Biochemist: The target is an AraC family transcriptional regulator from Parablautia: MSSHCCRLGILKIPPPLDLTCKIIAYIGNNFREEITLPLLAKKFGVGKYTLSRIFSNVLGISLPSYLNSLRIEYAIYLLQRTDMDIINVAIESGYHNQQTFNRIFKNVKGCTPREYRQAHKKAVPKQPTAGIKLARQESCGDYNPLGYI

The starting minibinder is: QESKIRKFVKLFRSLRKKFRRFIENDDDDDDDDSDENAIRRFRRKQRRFQKMMDKEFKKLLSQ

Modelled complex:
């Protein structure tokens, strides 16, 4: 019997926190690759329903949102520390094309990757541009209430 | 056990926030000029952070 108890039972029956830790570690080590619930289910020998409940009821974030958060953190590091082209930042971060990367980045940070770089790049005094504060952008929004953990 | 789940979630969120601030605010005093070295440094930092996360989770779960 499907039941409300089954959903609450996942919370009452201890979710497999050891498994959750393993999943977190796997995603953290492989976020540049495509990771889906079916892949995780097969790799860890658990049902997709159990995985879905782990993400939504224990972690409070969906798998795609969590994956994107790790990728965007990596992208931010590259934007700040390198002169790598935006398309190469996207590819290195695990996105297949720049359009998807730009959309997700803007959804997460509130500005484009180019705008973020201009506002936050670590000082390498090669650029006598006036524009440290060139950022007329609304600056990257740093609030992150969503599934951004 | 529900208390432990709540503590787990709080720890997870705290560690994620700590890593994110580390990435956004860290000053690297290496004079690294290559993209490859920046990539290597990030991966090293990420692995160290993951190991620290694993230790914190294990400590929590053993309580």
């Amino acid at each position: 019997m499907s039941s409300h108890c089954c959903r609450l039972g996942i919370l009452k029956i201890p979710p497999p926190l050891d498994l959750t830790c393993k999943i977190i570690a796997y995603i953290g080590n492989n976020f540049r690759e495509e990771i889906t619930l079916p892949l995780l289910a097969k790799k860890f020998g658990v049902g997709k329903y159990t995985l879905s409940r782990i993400f939504s009821n224990v972690l409070g974030i969906s798998l795609p949102s969590y994956l994107n958060s790790l990728r965007i953190e990596y992208a931010i590091y590259l934007l700040q520390r390198t002169d790598m082209d935006i398309i190469n930042v996207a590819i290195e971060s695990g996105y297949h094309n720049q359009q998807t990367f730009n959309r997700i980045f803007k959804n997460v940070k509130g500005c484009t990757p180019r705008e973020y770089r201009q506002a936050h790049k670590k000082a390498v005094p090669k650029q006598p541009t006036a524009g440290i504060k060139l950022a007329r952008q609304e600056s990257c929004g740093d609030y992150n209430p969503l599934g951004y953990i | 056990q529900e208390s432990k789940i709540r503590k787990f979630v709080k720890l997870f969120r705290s560690l994620r926030k700590k890593f994110r601030r580390f990435i956004e605010n860290d000053d690297d005093d290496d004079d690294d000029d290559s993209d490859e070295n920046a990539i290597r440094r990030f991966r090293r930092k990420q692995r160290r952070f993951q190991k620290m996360m694993d230790k914190e989770f294990k400590k929590l779960l053993s309580q």

Structural biologist: All structures and binding effects here are model predictions, so experiments might show something different.

Biochemist: The first step changes the binder's second helix: A to Q at position 38, R to D at 41 and Q to L at 46. What happens?

Structural biologist: Together they are predicted to be strongly deleterious. A38 grazes target Y77 and T82, R41 sits near the like-charged target R81, and Q46 hydrogen-bonds to target G28's backbone. Leucine cannot supply that bond, but the variant has no reliable placement, so the cause is uncertain. The starting design remains the baseline.

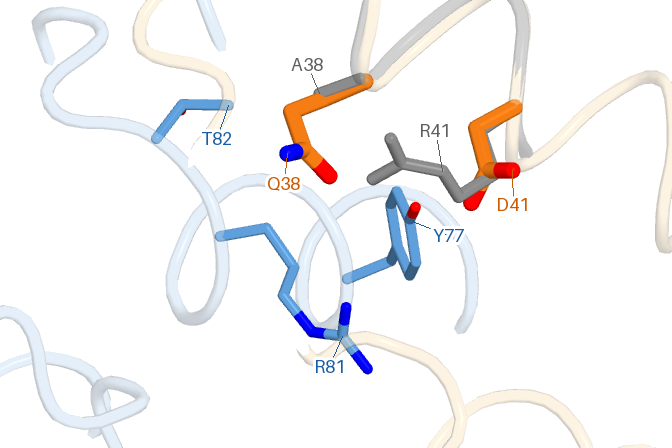
Changes at 38 and 41 overlaid on the earlier pose near Y77, R81 and T82, with old side chains gray, new ones orange and target residues blue. Only one of the repeated predictions is pictured each time, with dashes for its possible hydrogen bonds; the text follows the consensus of the predictions, so the two can differ.

Biochemist: What about R to Q at position 16, in the first helix?

Structural biologist: That is predicted to be neutral. Glutamine keeps contact with target Y66 but gives up I149, the hydrogen bond to S69 and the salt bridge to E73, suggesting these are dispensable. The baseline stays.

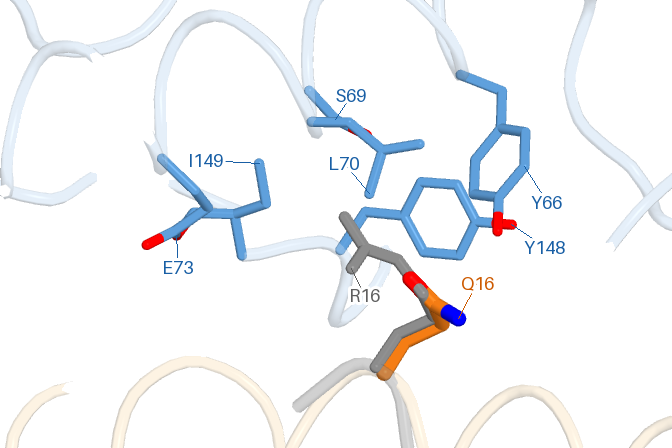
R to Q at 16, near target Y66, S69 and E73.

Biochemist: And I to R at position 39?

Structural biologist: Also neutral in the prediction, so it isn't kept. Arginine still lies against target E92 and adds a salt bridge, but binder R43 loses its own bridge to E92, perhaps an even trade.

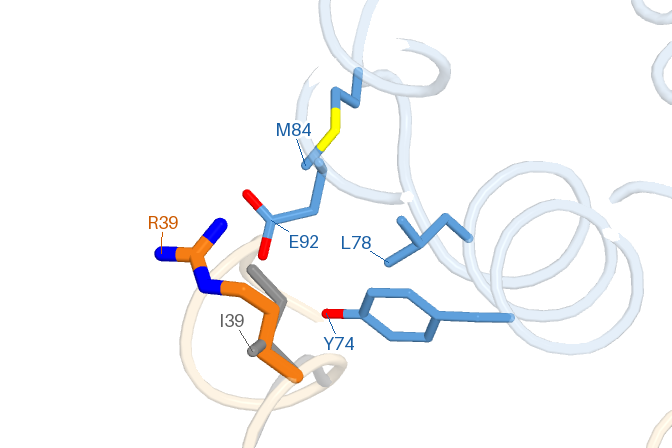
I to R at 39, near target Y74 and E92.

Biochemist: Next come F to L at position 12, R to G at 16 and N to A at 25.

Structural biologist: The set is predicted to be highly deleterious, and no dependable pose emerges. In the baseline, F12 nestles against target I24, L59, Y66 and I149, while N25, in the loop, has no lasting contact. Leucine might underfill that hydrophobic patch, or glycine might loosen the helix.

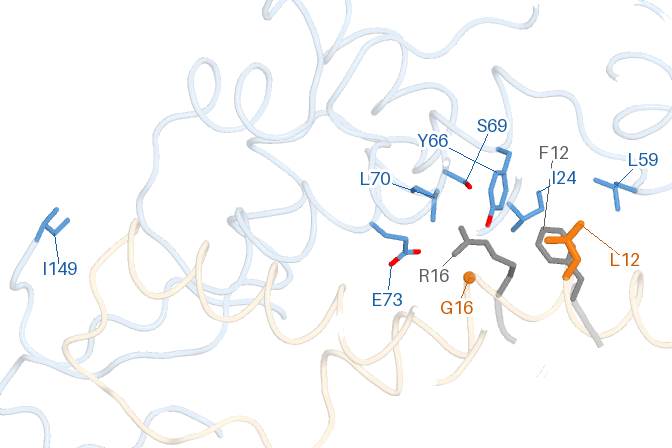
Changes at 12 and 16, near target I24, L59 and Y66.

Biochemist: How does E to R at position 24 fare?

Structural biologist: The predicted effect is neutral. The salt bridge to target K109 disappears, and arginine only brushes target E73 and R81. That bridge apparently adds little, and the baseline stands.

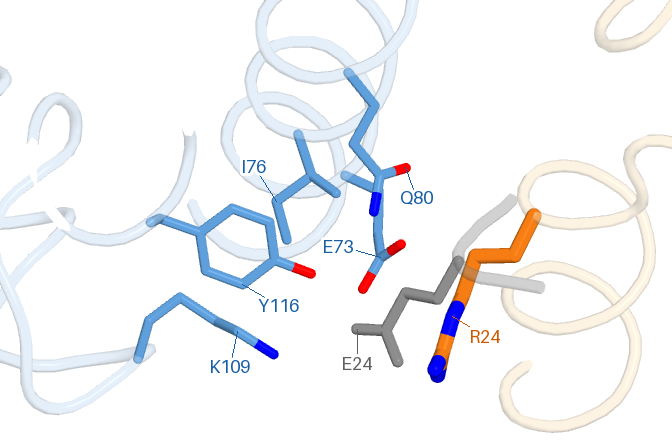
E to R at 24, near target E73 and K109.

Biochemist: Back at position 16, what does R to M do?

Structural biologist: It is predicted to be neutral and is left out. Like glutamine, methionine retains only target Y66, so a positive charge seems unnecessary here.

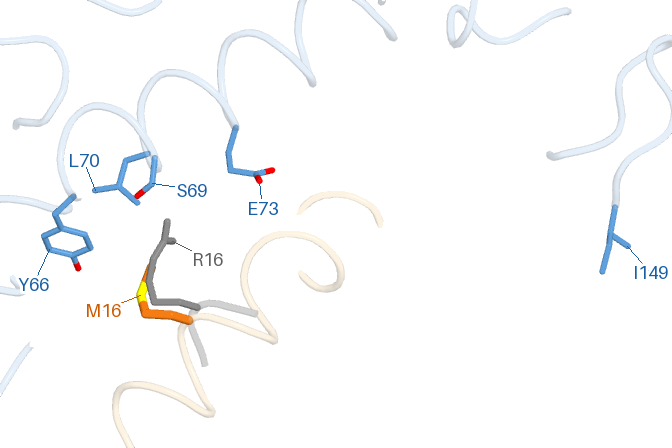
R to M at 16, near target Y66 and E73.

Biochemist: And D to N at position 35, in the second helix?

Structural biologist: Removing that charge is predicted to be neutral. The similarly shaped asparagine rests against target T82 and M84 just as aspartate does. The baseline keeps D35.

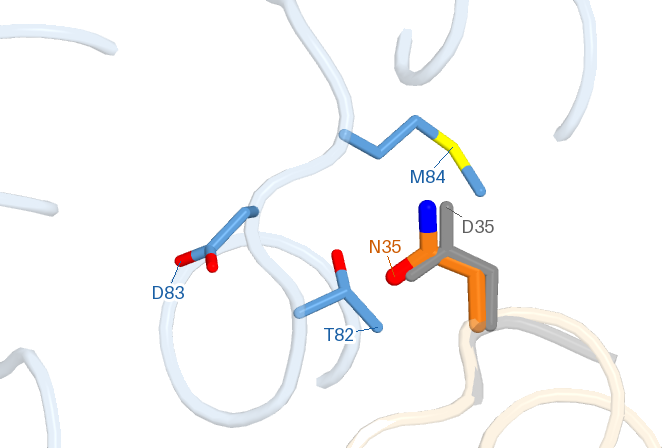
D to N at 35, near target T82 and M84.

Biochemist: What follows from F to M at position 42?

Structural biologist: This change is predicted to be deleterious, so F42 stays. Methionine still reaches target Y74 and Y77, but a flexible chain probably fits those rings less well than phenylalanine. Contacts also rearrange elsewhere, with binder V9 leaving target V58.

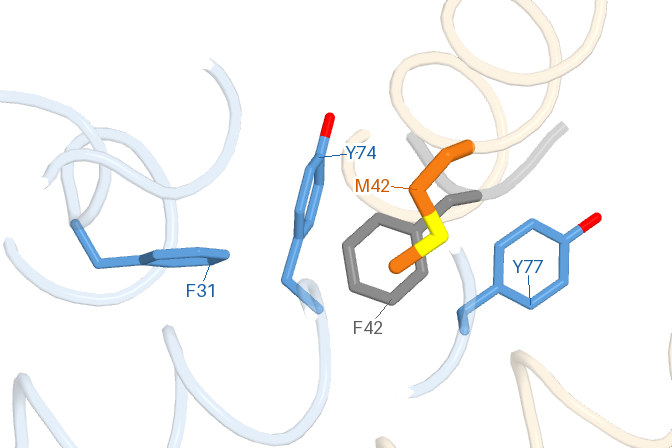
F to M at 42, near target F31, Y74 and Y77.

Biochemist: Near the binder's end, what about L to I at position 61?

Structural biologist: Neutral, by the prediction, and not adopted. Isoleucine loses target D18 but keeps L17, plausibly the more useful partner for a hydrophobic side chain.

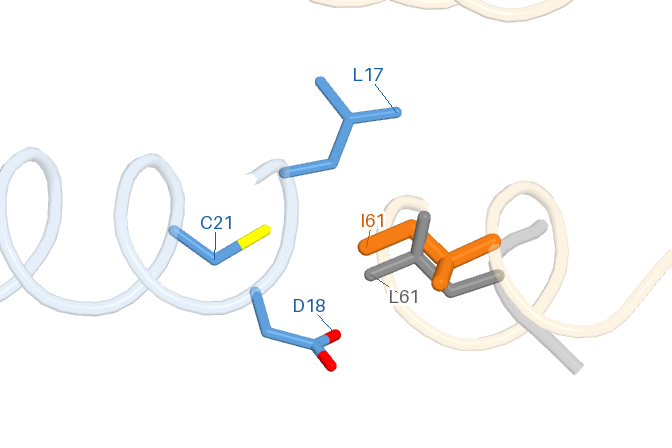
L to I at 61, near target L17 and D18.

Biochemist: Now take R to Y at position 20, R to N at 41 and Q to R at 46.

Structural biologist: The combination is predicted to be neutral, leaving the baseline in place. Y20 gives up arginine's contacts with target E73 and the I149 backbone. N41 removes the like charge beside target R81, while R46 preserves the bond to target G28 and adds contact with F31. Gains and losses may cancel.

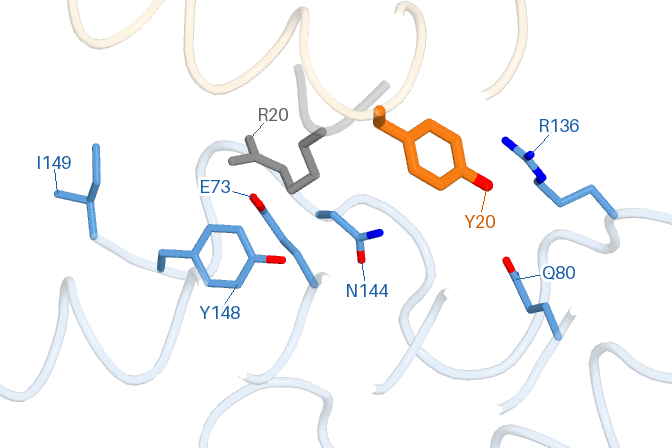
R to Y at 20, near target E73 and I149.

Biochemist: How about I to L at position 5, R to E at 16 and D to Y at 35?

Structural biologist: They are predicted to be severely deleterious, and the binder shifts. Residue 5 moves from target P15 and L17 to V58, E16 scarcely reaches target Y66, and Y35 keeps target T82 and M84. Replacing target E73's salt-bridge partner with an acid could cause repulsion, though no change is isolated. None is kept.

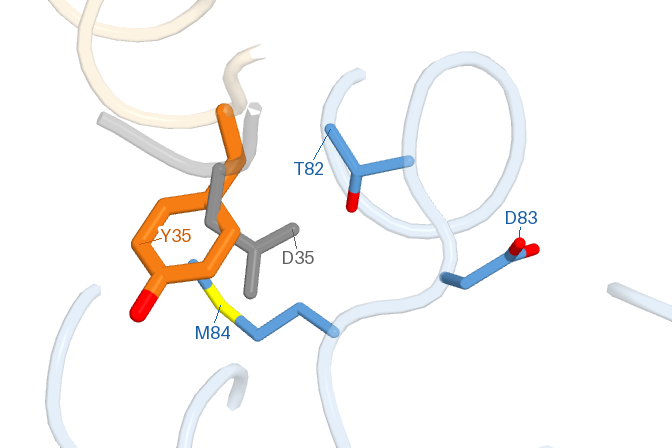
D to Y at 35, near target T82 and M84.

Biochemist: In the loop, what does D to T at position 27 do?

Structural biologist: It is predicted to be neutral. Aspartate only skims target R81 and threonine finds no regular partner, so little seems at stake. The baseline holds.

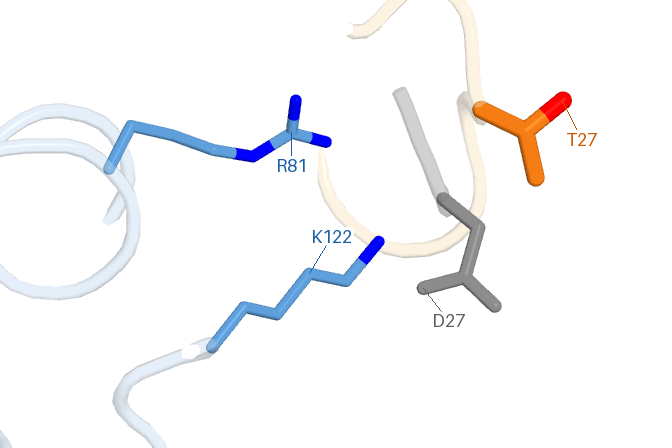
D to T at 27, near target R81.

Biochemist: And V to T at position 9, in the first helix?

Structural biologist: That one is predicted to be beneficial and becomes the baseline. Threonine, shaped much like valine, keeps the contact with target V58 and adds a hydrogen bond to its backbone, which likely explains the gain. Binder F42 also picks up target F31, but it does so in neutral steps too.

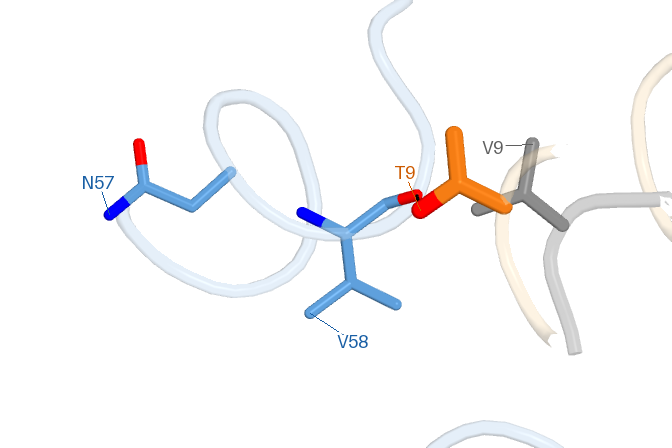
V to T at 9, near target N57 and V58.

Biochemist: With T9 in place, what about R to Q at position 41, R to M at 43 and Q to H at 46?

Structural biologist: The trio is predicted to be beneficial, and all three are carried forward. Q41 removes the like charge near target R81. M43 trades a salt bridge with target E92, and possible repulsion from R32, for packing against F31, R32 and Y74. H46 retains target G28 and F31, and binder K45 gains a hydrogen bond to target Y77. Less repulsion and better packing may both help, but the credit cannot be divided.

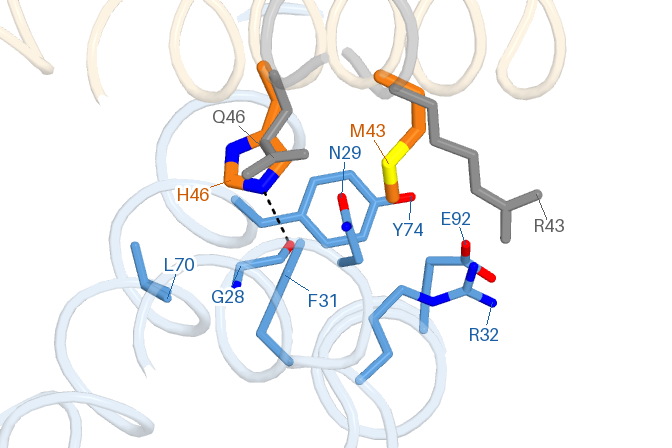
Changes at 43 and 46, near target G28, F31, R32 and Y74.

Biochemist: What comes of F to Y at position 12, R to E at 20 and D to T at 35?

Structural biologist: A strongly deleterious result is predicted, with a displaced pose. Y12 loses target I61, T35 loses target M84, and E20 faces target E73 with a like charge where arginine formed a salt bridge. That repulsion, or a hydroxyl in a hydrophobic patch, could be responsible. The baseline is unchanged.

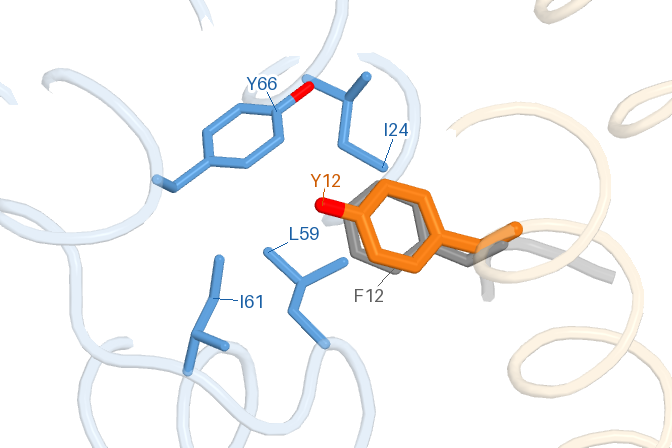
F to Y at 12 near target I24, L59, I61 and Y66, with the old binder overlaid on the new pose.

Biochemist: And F to R at position 12, R to F at 16 and D to E at 35?

Structural biologist: These are predicted to be highly deleterious, and the binder cannot be placed reliably. Position 12 would bring a charge against target I24, L59, I61 and Y66, a plausible penalty. Effects at 16, beside target Y66, and 35, beside target T82 and M84, cannot be separated from it.

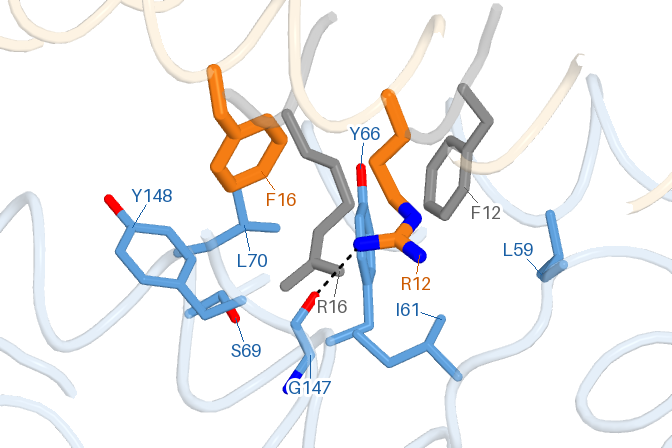
Changes at 12 and 16, near target L59, I61 and Y66.

Biochemist: Which design comes out best overall?

Structural biologist: The one carrying T9, Q41, M43 and H46, whose interface is confidently predicted: QESKIRKFTKLFRSLRKKFRRFIENDDDDDDDDSDENAIRQFMRKHRRFQKMMDKEFKKLLSQ

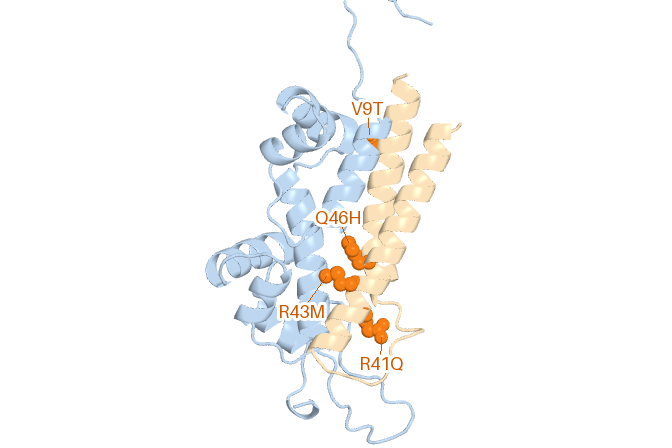
The whole final complex, with the target pale blue, the binder pale orange and side chains differing from the start as orange spheres.

Biochemist: So what does this target want from a binder?

Structural biologist: The predictions favor hydrophobic side chains on two patches. Binder I5, F8, F12, F57 and L61 cover the surface around target L17, C21, I24 and L59, while F42 and M43 cover the one around target F31, Y74 and Y77. Phenylalanine is preferred to methionine at 42. It also looks worth keeping at 12, although every replacement there comes with other changes.

They also favor hydrogen bonds to the target's backbone, from threonine at 9 to V58 and from a donor at 46 to G28. Uncharged residues at 41 and 43, near target R81 and R32, work as part of a set, whereas the salt bridges from 16 and 24 seem optional. More tentatively, the predictions argue against acids at 16 or 20 near target E73, glycine at 16, and a smaller or more polar side chain at 12.